Target, a DUF7344 domain-containing protein from Halomicroarcula marina: MSHDAAEETVAERPKCVWDDQTLSLLASARRRTVVAVLAEAADTTHTLDSLAARVAEREAVDGGEDVPTHRVTADLHHVHLPKLDAAGVLEYDSDQRTVVARETARLESLLDVF

Starting binder: MTLEEFFEMLEANWGNPSFYVEYGEEFEDIFDSFSLEELKEVMYKLAYGLPGPKMPDATEEQEEAFKRFLELLEEKIKEKA

Folding the sequences together gives this model.
């Protein structure tokens, strides 16, 4: 059973059954956009600035609003990245201003709820 | 108030999401009193100026208040540009 527990853990693939609190974070369109950008990216590590630029670009395409990147940067730094980090969706180092997203499949499963 | 006094107020409330709810009705008058260049300095400080923990525990009301704070700042920058 214990050997199967390890394999069952792998076979149980985290259904990416995110808890309700984590799913509620994606009520925010900005946080959904962050997750989408990270899920599509080839790299696992991003700077705050590069992520903010990508989010601003995506939102302009999707919603037609042209929000300056520095405003997106402030919003991500103070609110959204800290919340996503606290929920375990990504890792945010606010001192280095770096974002790490290790498993795109997990991010894709989070987006599939919407 | 001066820009320096406002920065002291921001720093005293750093990481405190209640600040944006509690002072929500005062920001417009404060920003109206600042020059375009002073408003840009505020935005720069918020985007790039301070490291450290931020507001991971902000409630929905507190998030909305911070969002309105940033929106108002940007509106005033555009008005004075």
């Amino acid at each position: 059973m214990s050997h199967d527990a390890a394999e069952e853990t792998v076979a149980e693939r985290p259904k990416c059954v995110w808890d309700d609190q984590t799913l509620s974070l994606l009520a925010s369109a900005r946080r959904r956009t962050v997750v989408a950008v990270l899920a599509e990216a080839a790299d696992t590590t991003h700077t705050l600035d590069s992520l903010a630029a990508r989010v601003a670009e995506r939102e302009a395409v999707d919603g037609g609003e042209d929000v300056p990147t520095h405003r997106v940067t402030a919003d991500l730094h103070h609110v959204h990245l800290p919340k996503l980090d606290a929920a375990g969706v990504l890792e945010y180092d606010s001192d280095q201003r770096t974002v790490v997203a290790r498993e795109t499949a997990r991010l894709e499963s989070l987006l599939d709820v919407f | 108030m001066t820009l320096e006094e406002f920065f002291e107020m921001l720093e005293a409330n750093w990481g405190n999401p209640s600040f944006y709810v509690e002072y929500g009705e005062e920001f417009e008058d404060i920003f109206d009193s600042f020059s375009l260049e002073e408003l840009k300095e505020v935005m720069y400080k918020l985007a790039y100026g301070l490291p450290g923990p931020k507001m991971p525990d902000a409630t929905e009301e507190q998030e909305e208040a911070f969002k309105r704070f940033l929106e108002l700042l940007e509106e005033k920058i555009k008005e004075k540009a």

All structures and binding effects here are computed predictions, not measurements.

## Round 1

Binder Pro51 rests against target Asp95, and binder Phe66 against target His78 and Val79. How does Pro51→Lys/Phe66→Leu fare against the reference, the best design so far (initially the starting binder)?

Prediction: It fares worse. Lys51 only grazes Asp95, and Leu66 keeps Val79 but loses His78, so thinner packing may be responsible.

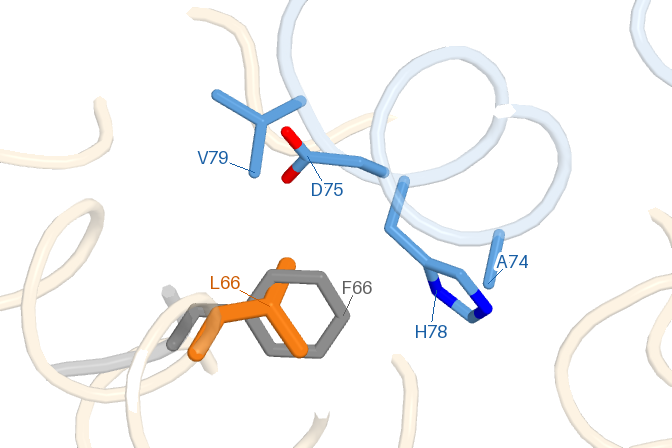
Phe66→Leu near target His78 and Val79, with old side chains gray, new ones orange and target residues blue. Here and below, any dashes link polar atoms that lie close in one sampled model; some don't hold up in repeat predictions, and the text doesn't count them.

## Round 2

Binder loop residues Pro51 and Lys54 touch target Asp95 and Pro82, respectively. Would Pro51→Asn/Lys54→Tyr compromise the binder's hold?

Prediction: Yes, probably severely. No reliable pose emerges. Losing proline's rigidity or adding a bulky ring might disturb the loop.

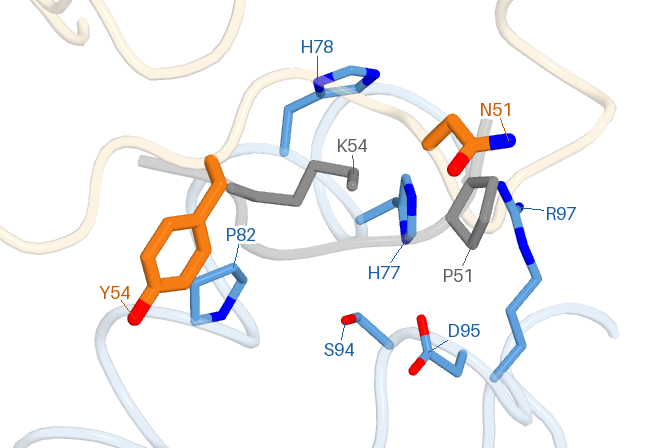
Pro51→Asn/Lys54→Tyr overlaid on the reference pose, near target Pro82 and Asp95.

## Round 3

Binder Tyr48 lies against target His70 and Thr73, and Phe66 against target His78 and Val79. Does Tyr48→Leu/Phe66→Lys undermine the reference?

Prediction: Yes, badly. The binder cannot be placed confidently, perhaps because both patches lose an aromatic partner.

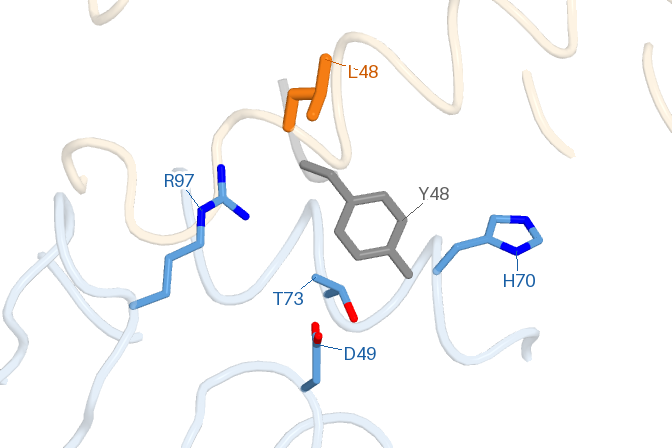
Tyr48→Leu overlaid on the reference pose, near target His70 and Thr73.

## Round 4

Binder Met43 touches target His70 and Arg71, while Glu63 forms salt bridges with target Arg31 and Lys83. Is Met43→Phe/Glu63→Tyr an improvement or a regression?

Prediction: A large regression, with no dependable pose. Tyrosine cannot replace the negative charge between those basic residues, though Phe43 may also contribute.

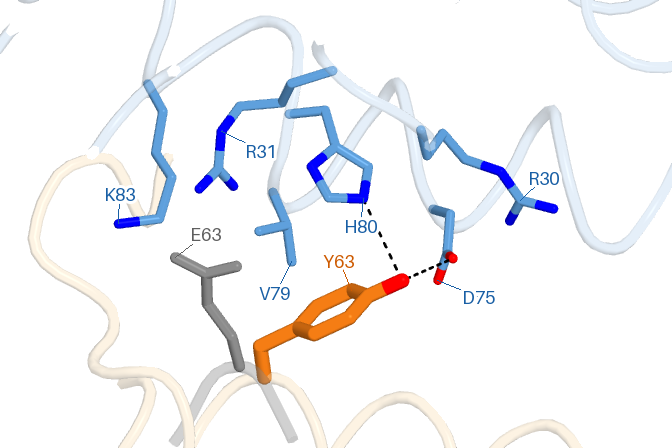
Glu63→Tyr near target Arg31, Val79 and Lys83.

## Round 5

Binder Lys54 meets target Pro82, and Phe66 covers target His78 and Val79. Should Lys54→Arg/Phe66→Glu bind better or worse?

Prediction: Worse. Arg54 gains a salt bridge to target Asp85, but Glu66 loses His78 and sits near target Asp75. Lost packing and repulsion between the acids plausibly outweigh the gain.

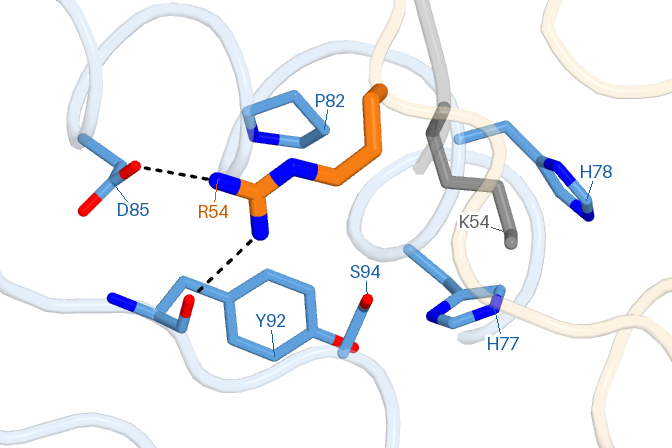
Lys54→Arg near target Pro82 and Asp85.

## Round 6

Binder Tyr48 contacts target His70 and Thr73, whereas Asp57 only brushes target Lys83. How does Tyr48→Arg/Asp57→Trp fare?

Prediction: Far worse, with the binding mode unresolved. Tyr48 has more contact to lose, making it the likelier cause, though this is untested alone.

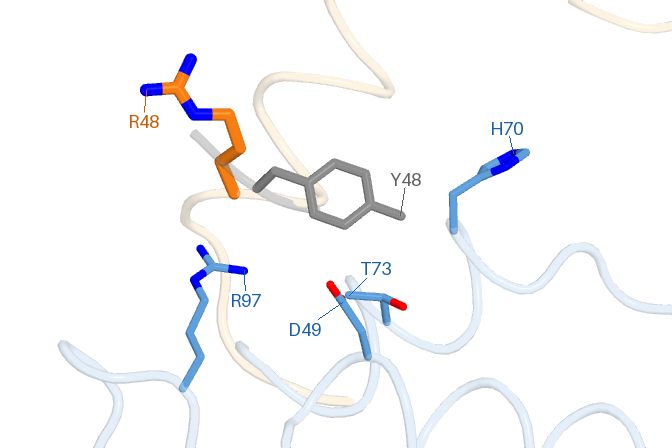
Tyr48→Arg overlaid on the reference pose, near target His70 and Thr73.

## Round 7

Binder Ala47 nestles against target His70, Thr73 and Ala74, and Glu71 forms a salt bridge with target Arg71. Would Ala47→Gly/Glu71→Gln loosen the hold?

Prediction: Yes, greatly. Gly47 retains a backbone hydrogen bond to target Arg97 but loses the packing, and Gln71 merely touches Arg71. The missing methyl group, glycine's weak helix preference and the lost charge could all matter.

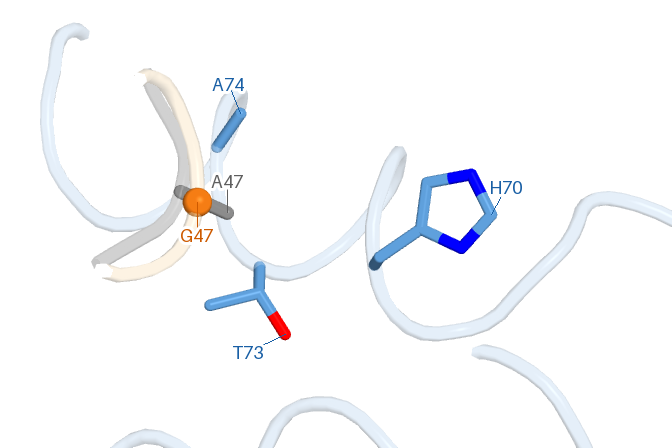
Ala47→Gly near target His70, Thr73 and Ala74.

## Round 8

The backbone of binder Leu46 hydrogen-bonds to target His78, which Phe66 also touches. Does Leu46→Ile/Phe66→Tyr undermine the reference?

Prediction: Yes, severely. Ile46 keeps its bond, and Tyr66 keeps its packing while adding a hydrogen bond to the backbone of target Ala74. However, binder Met43, Ala47 and Glu74 each lose some contact, suggesting that the added hydroxyl or isoleucine's branching shifts the fit.

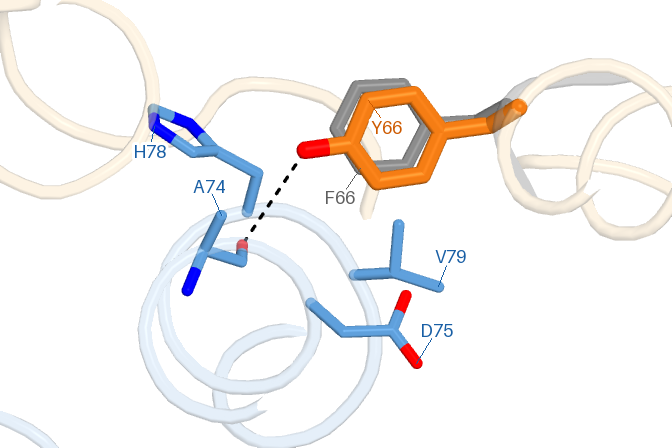
Phe66→Tyr near target Ala74, Asp75, His78 and Val79.

## Round 9

Binder Met43 leans on target His70 and Arg71, and Phe66 on target His78 and Val79. Is Met43→Lys/Phe66→Ile an improvement or a regression?

Prediction: A steep regression, without a credible pose. Lysine would bring positive charge toward Arg71, and isoleucine may fill the phenylalanine site poorly.

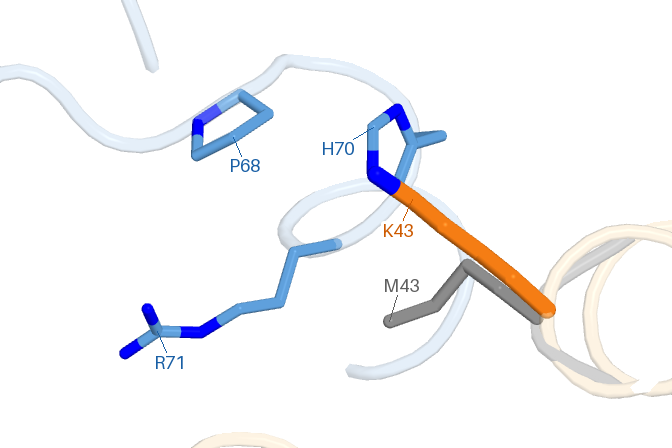
Met43→Lys overlaid on the reference pose, near target His70 and Arg71.

## Round 10

Binder Leu50 hydrogen-bonds through its backbone to target His77 and Arg97, and Glu71 pairs with target Arg71. Should Leu50→Met/Glu71→Asn bind better or worse?

Prediction: Neither; it is about the same, so the reference stays. Met50 keeps the backbone bonds and reaches target His78, while Asn71 hydrogen-bonds to Arg71. These contacts may offset the lost salt bridge and some lost packing elsewhere.

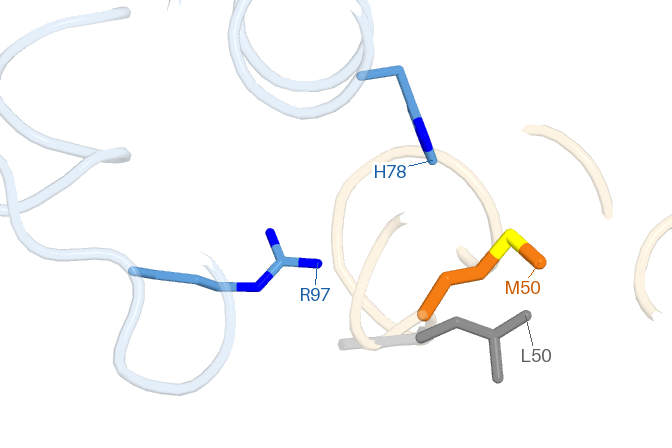
Leu50→Met near target His78 and Arg97.

## Round 11

Binder Pro51 touches target Asp95, and Phe66 sits on target His78 and Val79. How does Pro51→Arg/Phe66→Asn fare?

Prediction: Far worse, and no trustworthy pose is found. A small polar asparagine probably cannot replace the ring's packing, and the loop may also miss its proline.

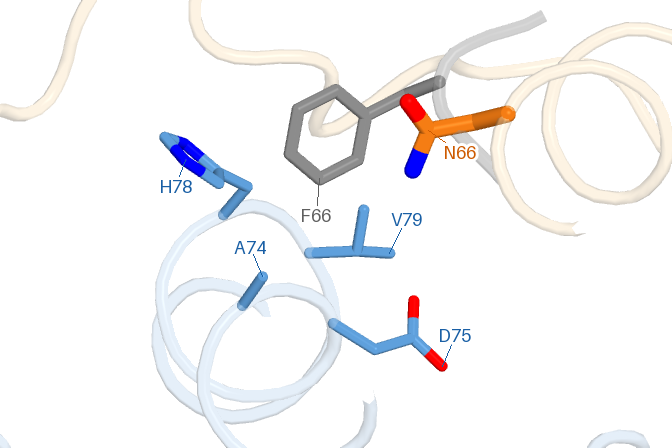
Phe66→Asn near target His78 and Val79.

## Round 12

Binder Leu70 rests on target Ala74 and Asp75. Binder Glu74 touches target Pro68 and Arg71 and hydrogen-bonds to target His70. Would Leu70→Gln/Glu74→Asp compromise the hold?

Prediction: Yes, it likely would. Asp74 keeps the His70 bond and gains a salt bridge to Arg71. Gln70 hydrogen-bonds to Asp75 but leaves the target's Ala74, so polar contacts may be poor compensation for nonpolar packing here.

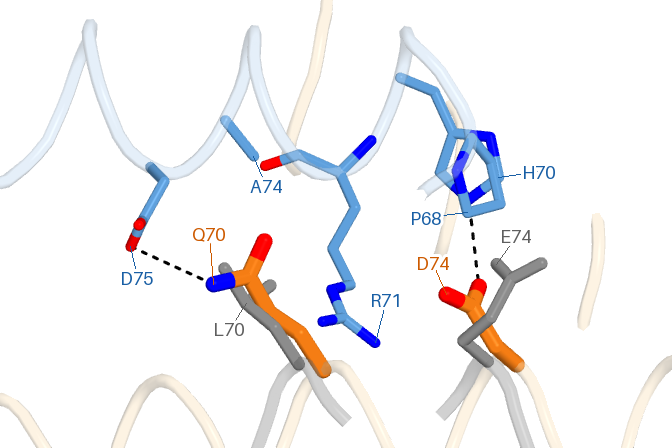
Leu70→Gln/Glu74→Asp near target His70, Arg71, Ala74 and Asp75.

## Round 13

Binder Met43 adjoins target His70 and Arg71, and Phe66 adjoins target His78 and Val79. Does Met43→Ile/Phe66→Lys undermine the reference?

Prediction: Yes, heavily, leaving the pose uncertain. Lys66 also appears in Round 3, and charge may suit this site poorly, but Ile43 could share the blame.

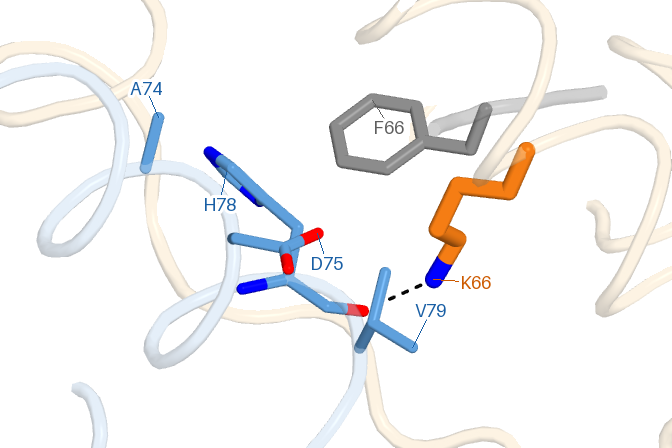
Phe66→Lys near target Asp75, His78 and Val79.

## Round 14

Binder Tyr48 meets target His70 and Thr73, while Glu74 contacts target Pro68, His70 and Arg71. Is Tyr48→Phe/Glu74→Arg an improvement or a regression?

Prediction: A major regression, with no convincing pose. Arg74 would face a like charge in target Arg71, and tyrosine's hydroxyl may matter too.

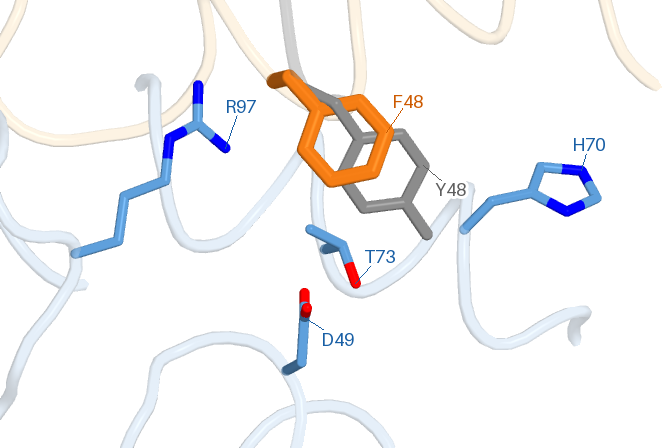
Tyr48→Phe overlaid on the reference pose, near target His70 and Thr73.

## Round 15

Binder Leu46 makes a backbone hydrogen bond to target His78, and Leu70 covers target Ala74 and Asp75. Should Leu46→Ile/Leu70→Gln bind better or worse?

Prediction: Much worse. Ile46 keeps its bond and Gln70 again trades Ala74 packing for a hydrogen bond to Asp75, while binder Trp14, Met43 and Lys54 lose contacts. Both Ile46 variants fall sharply, hinting that branching near the backbone strains this helix.

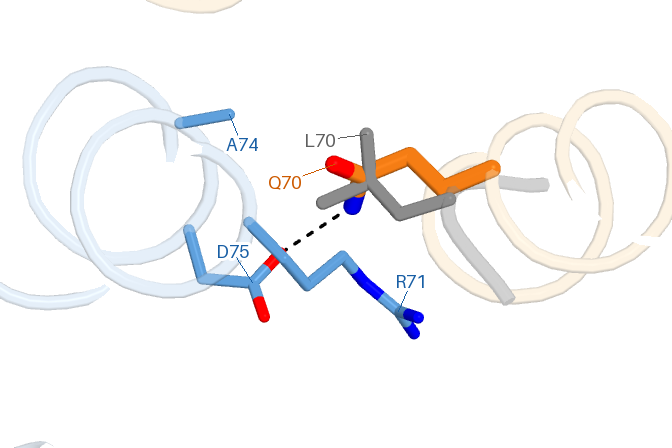
Leu70→Gln near target Arg71, Ala74 and Asp75.

## Round 16

Binder Tyr48 lies on target His70 and Thr73, and the Leu50 backbone bonds to target His77 and Arg97. How does Tyr48→Glu/Leu50→Trp fare?

Prediction: Far worse, with no clear placement. Glutamate lacks tyrosine's flat packing surface, and tryptophan may crowd the loop.

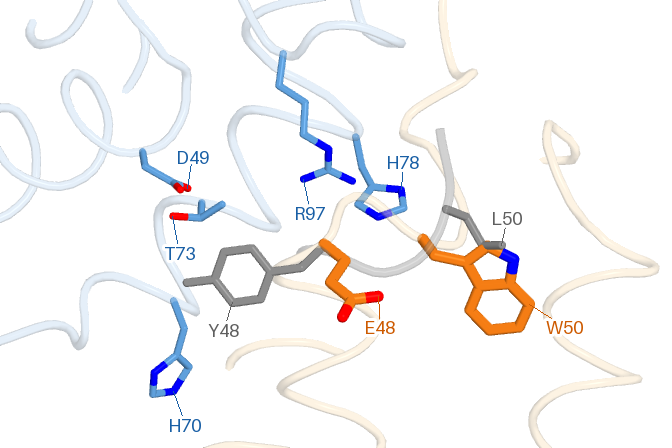
Tyr48→Glu/Leu50→Trp overlaid on the reference pose, near target His70, Thr73, His78 and Arg97.

## Round 17

Binder Lys54 and Pro56 both touch target Pro82, and the Pro56 backbone hydrogen-bonds to target Lys83. Would Lys54→Gly/Pro56→Ala compromise the hold?

Prediction: Unlikely; the hold should tighten, and this variant becomes the reference. Ala56 preserves proline's contacts, while Gly54 only skims the target. Backbone hydrogen bonds form from binder Tyr48 to target Arg97 and from binder Pro51 to target His77. Binder Glu74 swaps its bond to target His70 for a salt bridge to target Arg71. A more flexible loop may settle better, though neither mutation is tested alone.

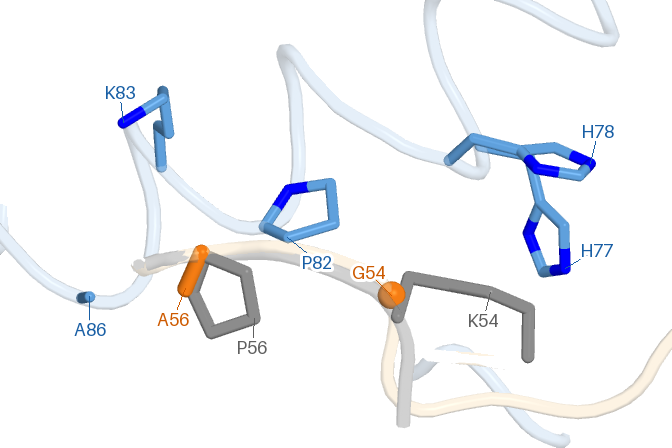
Lys54→Gly/Pro56→Ala near target His77, His78, Pro82 and Lys83.

## Round 18

Binder Glu60 has no lasting target contact, while Glu74 touches target Pro68 and pairs with target Arg71. Does Glu60→Asp/Glu74→Asp undermine the new reference?

Prediction: No, it builds on it and is carried forward. Asp60 stays off the target, Asp74 keeps the same partners, and binder Ala47 gains packing on target Ala74. The contacts do not clearly explain the gain. Asp74's presence here does suggest that Gln70 causes the drop in Round 12, although the loop differs.

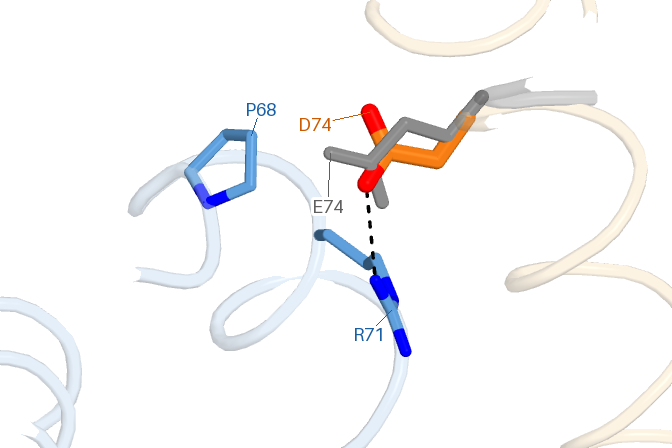
Glu74→Asp near target Pro68 and Arg71.

## What the target wants

The best design carries Lys54→Gly/Pro56→Ala/Glu60→Asp/Glu74→Asp and is predicted to bind far better than the start, with a confidently modelled interface.

Final binder: MTLEEFFEMLEANWGNPSFYVEYGEEFEDIFDSFSLEELKEVMYKLAYGLPGPGMADATDEQEEAFKRFLELLDEKIKEKA

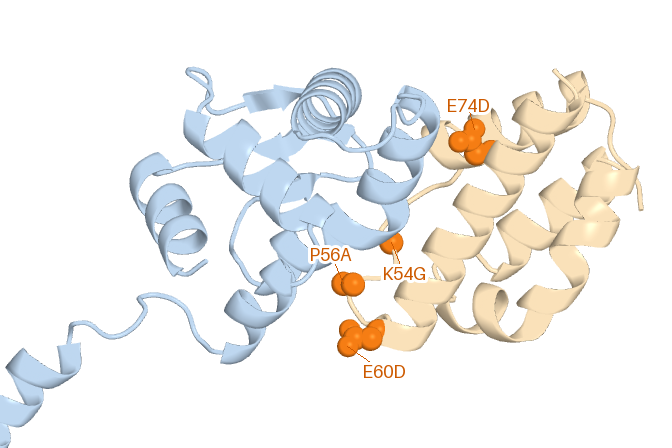
The final complex, target pale blue and binder pale orange, with mutated side chains as orange spheres.

Mutations come in pairs, so preferences at single positions are inferences. The predictions favor keeping binder Phe66 on target His78 and Val79, Leu70 on target Ala74, and Met43, Ala47 and Tyr48 around target His70. Every variant replacing one of these fares worse, even with a similar side chain.

They also favor acids facing the target's basic residues: binder Glu63 for Arg31 and Lys83, and Asp74 for Arg71. Binder Glu71 pairs with Arg71 too, although asparagine is tolerated alongside Met50.

The binder's loop grips target His77, His78, Lys83 and Arg97 largely through its backbone. There the predictions favor retaining Pro51 and Met55, with small residues at 54 and 56. They argue against added aromatic bulk in the loop, isoleucine at 46, polar residues at 66 or 70, and added positive charge near target Arg71.